Researcher: The target is a DUF3368 domain-containing protein from Aequorivita: MDNTIISDTSCLISLDKLGMLHLLKEFYKEITITPEVSLEWGKSVPNWIVETKAQNTKLQSKLESKLGKGEASSIVLALELQPSIVIIDEAKGRKIAKTYNLEIIGTLGILILAFKNGYLDDLENTLLQLKSNGFRVSDILLQKVIDSSKPK

The starting binder is a nanobody: QVQLVESGGGSVQAGGSLRLSCAASGNTSSIYAMGWFRQAPGKEREGVAALLTAIGDTYYADSVKGRFTVSLDNAKNTVYLQMNSLKPEDTALYYCAAAKGVDLRRLFSPSGYDYWGQGTQVTVSA

This is the structural model for those sequences.
């Protein structure tokens, strides 16, 4: 049984700024976003990204008291479309997704997987560029990931 | 050319615990996901838990969330499945599997995995 892959806005923006949005197509063939994520992203949605509206508006409104609309709608949609994995980066959103027992992955994880599978040549430069584009990650974590990617 | 050897299966009463092990050998540097599957008599093989070796993230089927934990010991190239609060419906032949390619859509699909162990029996009595 295949997972539905649902993306929050931050991953779309981050990969687009890197010129690497195609990685999501390569790994998943198709991903799903909510109308709220589409609006926040503000770009034409490629044909391999499916837009689907979450139906549980009460839960979505509740979550919007703590989260942005993109994050709240993505969490609710993931609950409706299980089995699913949510691509989500912001710490509060990740914590709330885990309290609902959702499976998650972040943009950093996607880039590491791309490197390990040969879709990305220079992980260190890519991660430095990601950070310079405004992605929040600690220097300690970034260096750990870079060091773990080097030949032994 | 990865070899997977499971161990730790057995019989236990409902509510009990078991820990399965899967030792990996061969060209393990090419493996980016390890998974546990199970097959009960007359049923299809189903995904139970998965771990991404590069980033350590873990994923679980709904039927086992909160009861099962998958982990990796890199020094031993061994993946574990800790099974707590076991139920009779957990009775199955449990398989370890490993994947070379990245496909998060198929983490719980047998078609997403390239190498398989022989399986270890878990029996949970009422």
């Amino acid at each position: 049984m295949d997972n539905t892959i649902i993306s929050d806005t931050s991953c779309l923006i981050s990969l687009d700024k890197l010129g690497m949005l195609h990685l999501l197509k390569e790994f998943y063939k198709e991903i799903t976003i909510t109308p709220e994520v589409s609006l926040e992203w503000g770009k034409s949605v490629p044909n391999w990204i499916v837009e689907t509206k979450a139906q549980n508006t009460k839960l979505q409104s509740k979550l919007e008291s703590k989260l942005g609309k993109g994050e709240a709608s993505s969490i609710v949609l993931a609950l409706e479309l299980q089995p699913s994995i949510v691509i989500i980066d912001e710490a509060k959103g990740r914590k709330i997704a885990k309290t609902y027992n959702l499976e998650i992955i972040g943009t950093l994880g996607i880039l590491i997987l791309a490197f390990k599978n040969g879709y990305l040549d220079d992980l260190e430069n890519t991660l430095l560029q990601l950070k310079s584009n405004g992605f929040r990650v600690s220097d300690i974590l970034l260096q750990k990931v870079i060091d773990s990617s080097k030949p032994k | 050319q990865v070899q997977l050897v499971e161990s730790g299966g057995g019989s236990v009463q409902a509510g009990g615990s078991l820990r399965l092990s899967c030792a990996a050998s061969g060209n393990t540097s090419s493996i980016y996901a390890m998974g546990w599957f199970r097959q009960a008599p007359g049923k299809e093989r189903e995904g139970v838990a998965a771990l991404l070796t590069a980033i350590g993230d873990t994923y679980y089927a709904d039927s086992v969330k909160g009861r099962f934990t998958v982990s990796l010991d890199n020094a031993k190239n061994t993946v574990y499945l800790q099974m707590n609060s076991l139920k009779p419906e957990d009775t199955a032949l449990y398989y370890c599997a490993a994947a070379k390619g990245v496909d998060l859509r198929r983490l719980f699909s047998p078609s997403g995995y390239d190498y398989w162990g022989q399986g270890t029996q878990v029996t949970v009595s009422a």

Where does it sit?

Modeller: Its CDR2, CDR3 and nearby framework meet the target's N-terminus, strand residues Ile5 and Ile85, helical Phe27 and Tyr28, the loop around Glu103 and the helix bearing Ile112. Numbering is sequential along each chain, not by an antibody scheme. All structures and outcomes here are computed, not measured.

Researcher: In CDR2, Asp57 grazes target Ile104 and Ile105, while Tyr59 rests on target Glu103 and hydrogen-bonds to Ile104's backbone. With D57W/Y59N, does the binder become less sticky?

Modeller: Yes, it is predicted to be less sticky, with no reliable pose. Tryptophan may crowd the site, or asparagine may fall short of tyrosine's contacts; the two cannot be separated.

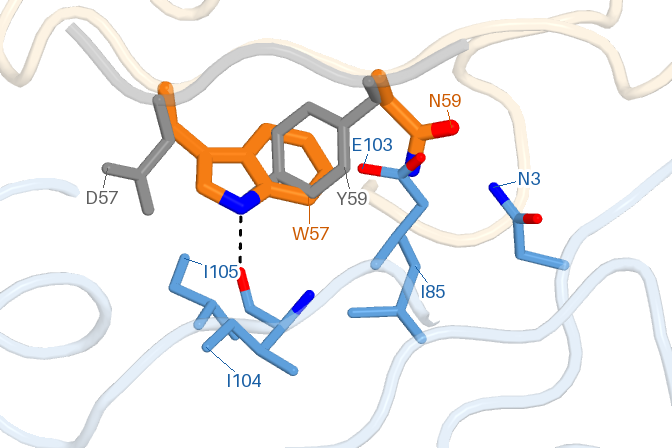
D57W/Y59N near target Glu103, Ile104 and Ile105, with old side chains gray, new ones orange and target residues blue. The close-ups each come from a single predicted structure, whose polar contacts are dashed; the discussion ignores those that don't recur across predictions.

Researcher: CDR3's Leu104 nestles against target Tyr28, Ile85 and Ile105, its backbone hydrogen-bonded to Asn3. Can I order L104F without losing binding?

Modeller: No, predicted binding drops sharply, and the placement is uncertain. Phenylalanine is hydrophobic too, so its larger, rigid ring probably fits poorly.

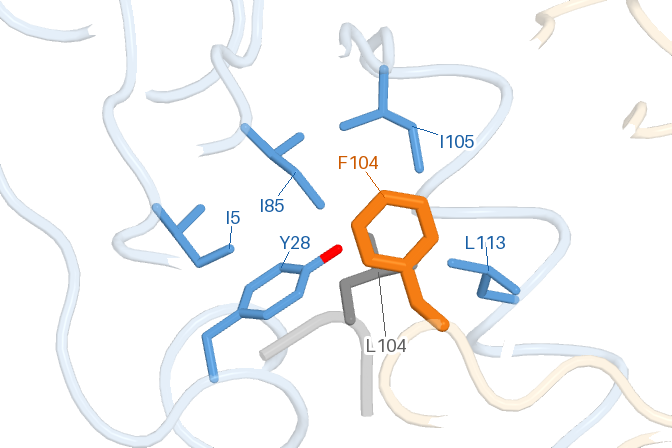
L104F beside target Tyr28, Ile85 and Ile105.

Researcher: CDR3's Arg105 lies against target Ile5 and Tyr28, bonds to Tyr28's backbone and pairs backbone to backbone with Asn3. How does R105L look?

Modeller: Very poor: modelled binding deteriorates badly, without a dependable pose. Leucine offers packing, but presumably lacks arginine's reach and hydrogen-bonding tip.

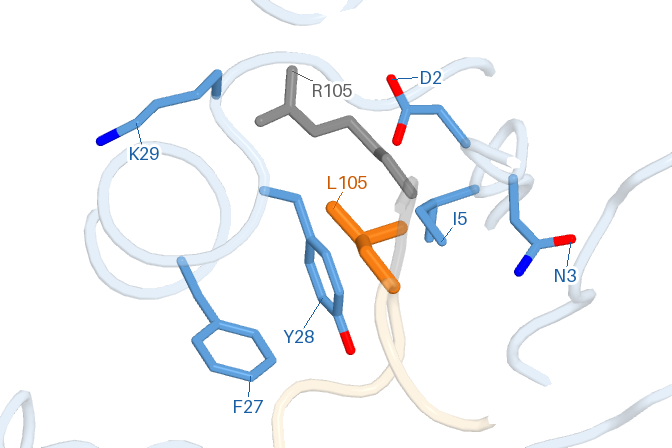
R105L near target Asn3, Ile5 and Tyr28.

Researcher: CDR2's Ile55 leans on target Ile112. Would I55G hurt the grip?

Modeller: Yes, it is expected to weaken it greatly, and no convincing complex emerges. Glycine removes the hydrophobic side chain and may loosen the loop.

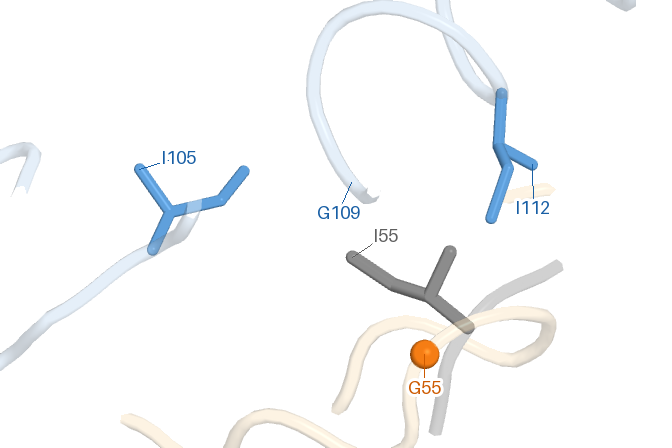
I55G with target Ile105, Gly109 and Ile112.

Researcher: Back at binder Arg105, against target Asn3, Ile5 and Tyr28, does R105N make it less sticky?

Modeller: Yes, predicted binding falls, with no settled pose. Asparagine can donate hydrogen bonds, but is probably too short to replace arginine's.

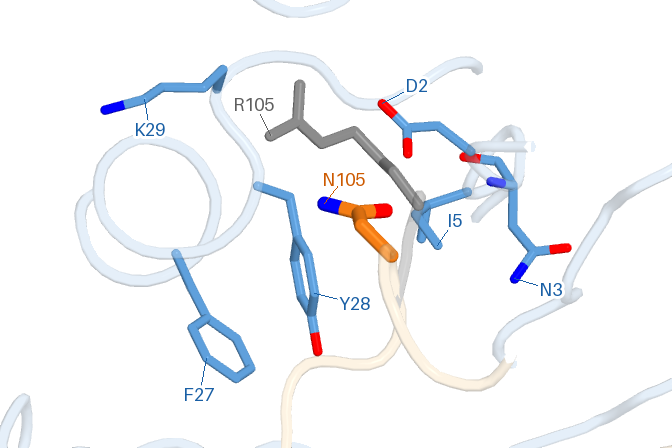
R105N near target Asn3, Ile5 and Tyr28.

Researcher: CDR3's Lys100 has no consistent target contact. Is K100R safe to order?

Modeller: Yes, predicted binding holds steady. Arginine only brushes target Asn117, and keeping the charge at the interface's edge apparently changes little. The starting design remains the current lead.

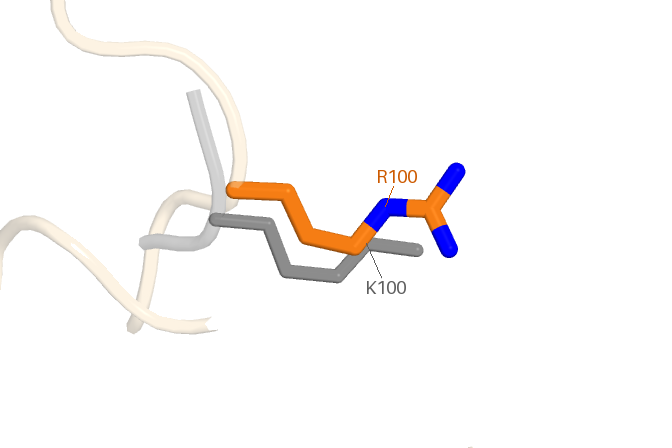
K100R, with no target residue close enough to draw.

Researcher: CDR1's Tyr32 has no lasting contact with the target. How does Y32V look?

Modeller: Promising: computed binding improves. Valine packs against target Lys116, perhaps because a compact side chain settles more easily beside lysine's hydrocarbon stem. This becomes the current lead.

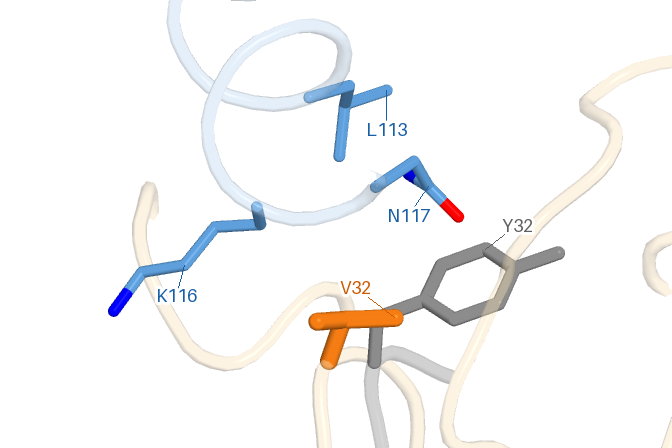
Y32V beside target Leu113, Lys116 and Asn117.

Researcher: In CDR2, Ile55 contacts target Ile112, and Asp57 skims Ile104 and Ile105. Would I55L/D57E hurt the grip?

Modeller: No, it is predicted to improve it greatly. Leu55 reaches target Leu108 as well as Ile112, while Glu57 just grazes Ile105 and Gly109. Binder Ala54 gains packing on Ile112 and Arg106 on Asp2, though Val102 loses its contact with Leu113. Better coverage of the hydrophobic helix face is plausible, but neither replacement is isolated. Both join Y32V in the current lead.

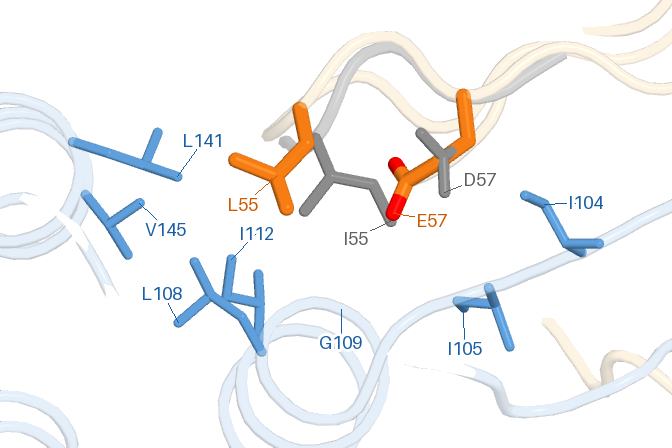
I55L/D57E near target Ile105, Leu108, Gly109 and Ile112.

Researcher: Binder Arg105 now touches target Asp2 besides Asn3, Ile5 and Tyr28. Does R105Y make the lead less sticky?

Modeller: Yes, far less in the prediction, which finds no trustworthy pose. A stiff ring probably cannot follow arginine's path to the target backbone.

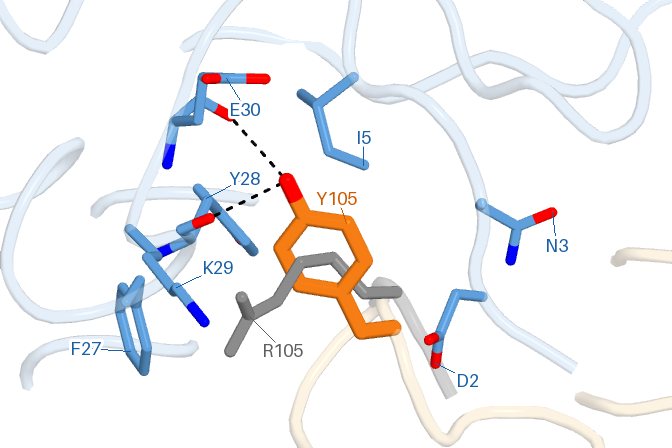
R105Y near target Asp2, Asn3, Ile5 and Tyr28.

Researcher: Binder Leu104 sits among target Tyr28, Ile85, Ile105 and Leu113. Can I order L104Y without worry?

Modeller: No, expect a steep loss of binding; the pose is unresolved. Like phenylalanine, tyrosine may be too bulky, and it brings a hydroxyl into greasy surroundings.

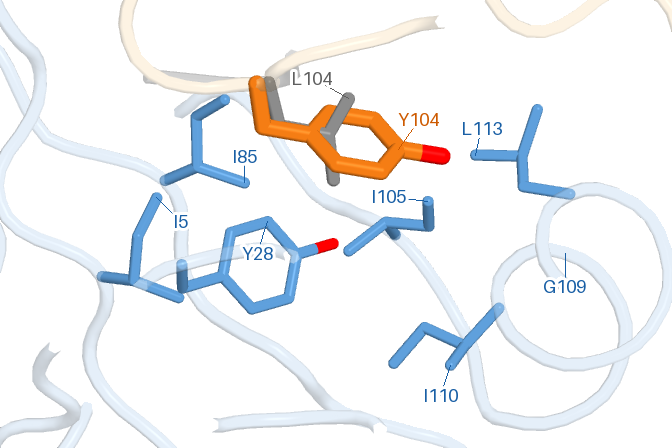
L104Y amid target Tyr28, Ile85, Ile105 and Leu113.

Researcher: CDR3's Arg106 packs and forms a salt bridge with target Asp2. How does R106P look?

Modeller: Very poor: predicted binding falls heavily, leaving no reliable placement. Proline removes the charge and constrains the backbone, and either could be responsible.

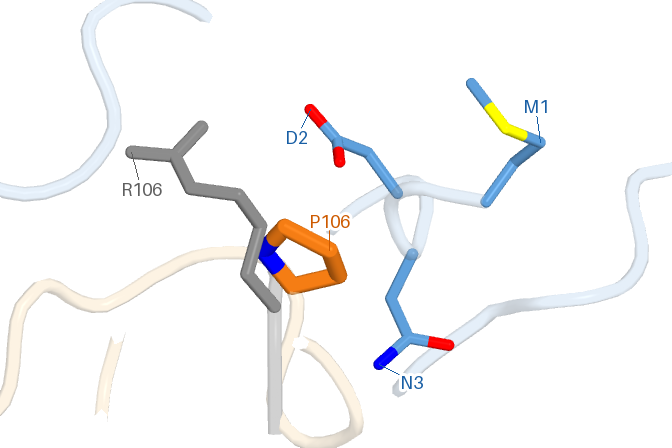
R106P laid onto the earlier design's pose, near target Met1, Asp2 and Asn3.

Researcher: CDR3's Asp103 lightly touches target Phe27 and Tyr28, while Arg105 contacts Asp2, Asn3, Ile5 and Tyr28. Would D103E/R105N hurt the grip?

Modeller: Yes, severely, by prediction. Glu103 still only skims the aromatics. Asn105 keeps the backbone pairing and packs on target Asn3 and Ile5, but loses Asp2 and Tyr28. That fits the earlier R105N loss, though glutamate's share is unknown.

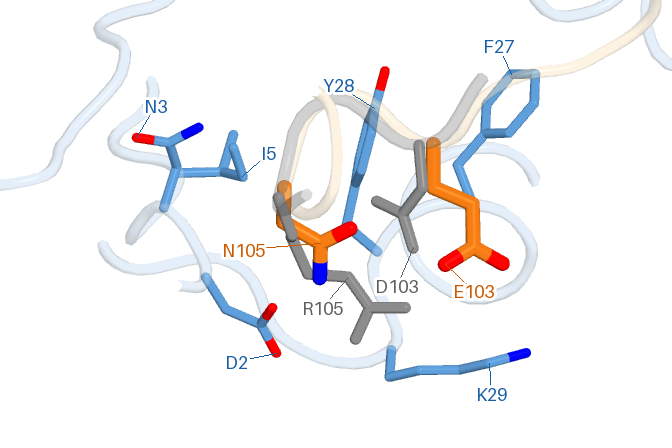
D103E/R105N near target Asn3, Ile5, Phe27 and Tyr28.

Researcher: CDR2's Ala54 touches target Ile112, and CDR3's Leu104 occupies the hydrophobic patch by Tyr28. Is A54S/L104P less sticky?

Modeller: Yes, predicted to be much less so, without a credible pose. Serine adds polarity beside Ile112, while proline has less reach and no backbone NH. Either could contribute.

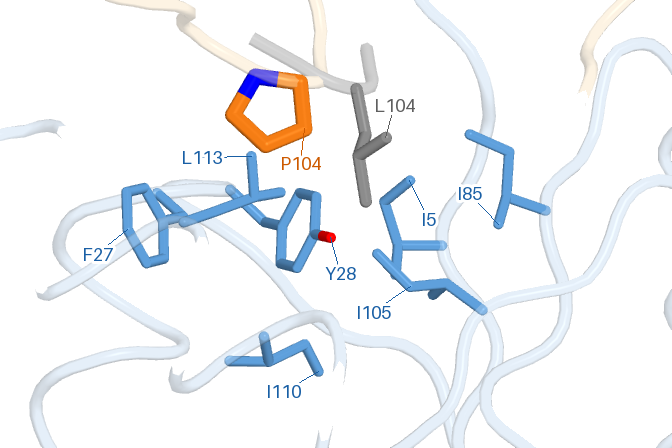
L104P near target Tyr28, Ile85, Ile105 and Leu113.

Researcher: Binder Asp103 makes only glancing contact with target Phe27 and Tyr28. Can I safely order D103G?

Modeller: No, computed binding drops sharply. Glycine brushes target Phe27 and Leu113, and binder Leu104 gains Ile5, but Arg105 loses its packing on Tyr28 and Arg106 on Asp2. Added flexibility may unsettle these neighbours.

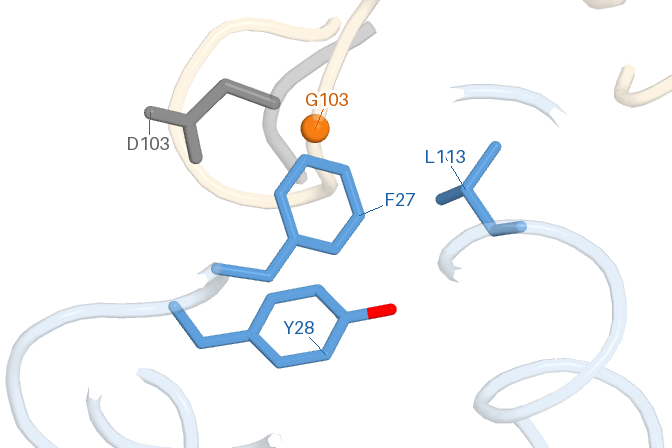
D103G with target Phe27, Tyr28 and Leu113.

Researcher: Binder Leu104 and Arg105 both contact target Tyr28 and hydrogen-bond to Asn3. How does L104V/R105P look?

Modeller: Very poor: modelled binding deteriorates greatly, and the pose is in doubt. Valine may underfill the patch, and proline may disrupt the backbone pairing; their effects are entangled.

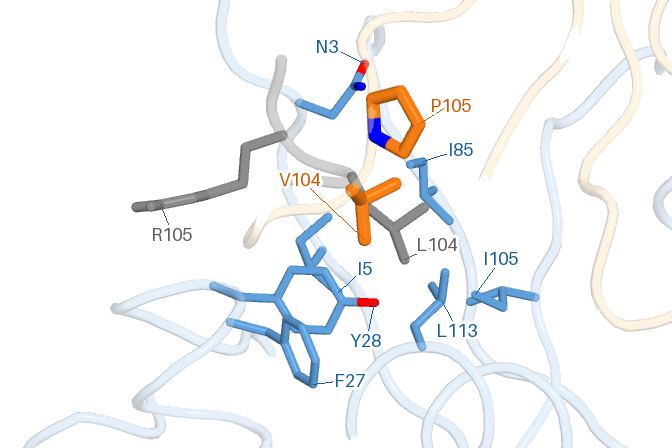
L104V/R105P near target Asn3, Ile5, Tyr28 and Ile85.

Researcher: In CDR2, Leu55 covers target Leu108 and Ile112, while Tyr59 meets Ile85, Glu103 and Ile104's backbone. Would L55G/Y59Q hurt the grip?

Modeller: Yes, a large loss is predicted, with no firm pose. Glycine at 55 was already costly alone, so this says little about glutamine.

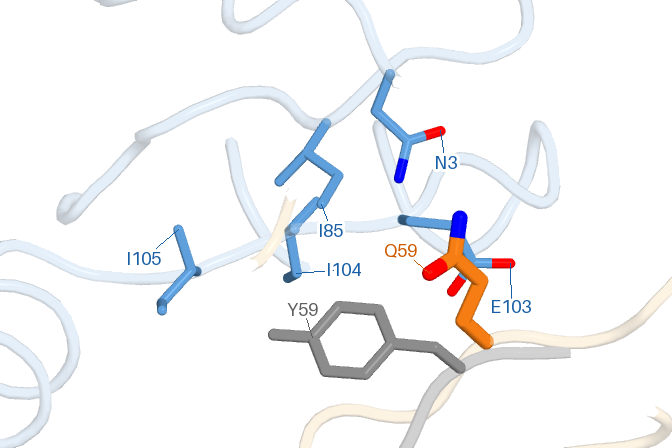
Y59Q near target Ile85, Glu103 and Ile104.

Researcher: Returning to binder Asp103 and its faint contact with target Phe27 and Tyr28, does D103N make it less sticky?

Modeller: No, it is predicted to become stickier. Asparagine packs on both residues and hydrogen-bonds to Phe27's backbone, while binder Arg105 gains a bond to target Glu30's backbone. The neutral amide can probably donate to a carbonyl where aspartate cannot, while retaining a side chain that glycine lacks. D103N joins the current lead.

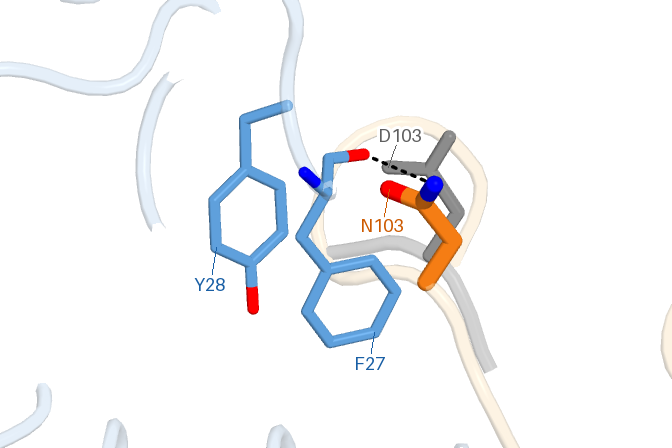
D103N against target Phe27 and Tyr28.

Researcher: Binder Arg105 now bonds to the backbones of target Asn3, Tyr28 and Glu30, and packs on Ile5 and Tyr28. Can I order R105N on this lead without losing binding?

Modeller: No, predicted binding drops. Asparagine keeps the backbone bonds to Asn3 but loses the rest, again suggesting insufficient reach.

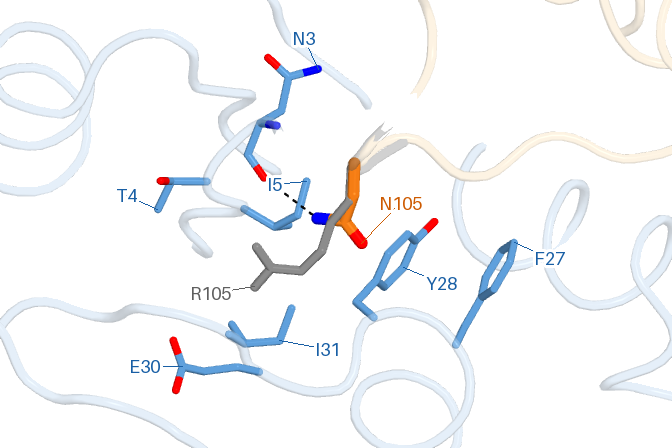
R105N near target Asn3, Ile5, Tyr28 and Glu30.

Researcher: Which design is best overall?

Modeller: Y32V/I55L/D57E/D103N, with a confidently modelled interface and far better predicted binding than the start: QVQLVESGGGSVQAGGSLRLSCAASGNTSSIVAMGWFRQAPGKEREGVAALLTALGETYYADSVKGRFTVSLDNAKNTVYLQMNSLKPEDTALYYCAAAKGVNLRRLFSPSGYDYWGQGTQVTVSA

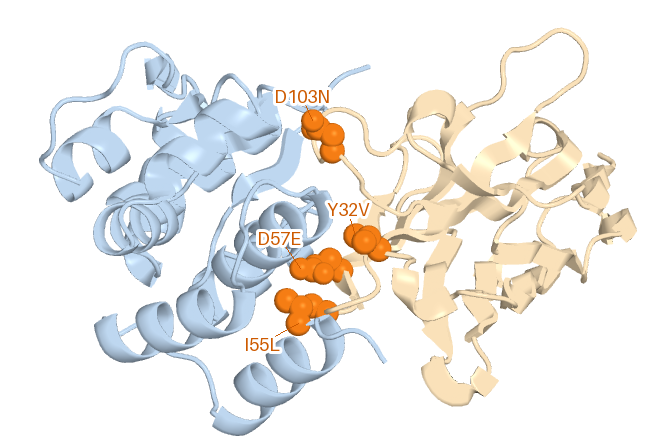
The final complex, target pale blue and binder pale orange, with side chains that differ from the start as orange spheres.

Researcher: What does this target want from a binder?

Modeller: In CDR3, the predictions favor a neutral amide at 103 beside target Phe27, leucine at 104 in the patch formed by Tyr28, Ile85, Ile105 and Leu113, and arginine at 105, long enough to pack while bonding to the target backbone. They also favor keeping Arg106 opposite target Asp2.

Elsewhere, they favor compact valine at 32 against target Lys116, and an aliphatic side chain at 55 on Ile112, best seen as leucine paired with Glu57. Binder Tyr59, Tyr60 and Lys65 engage target Glu103, the lysine through a salt bridge, though none is tested alone.

They disfavor aromatic rings at 104, glycine at 55 or 103, proline at 106, and every replacement tried for Arg105. Proline at 104 also looks risky, but appears only in combination.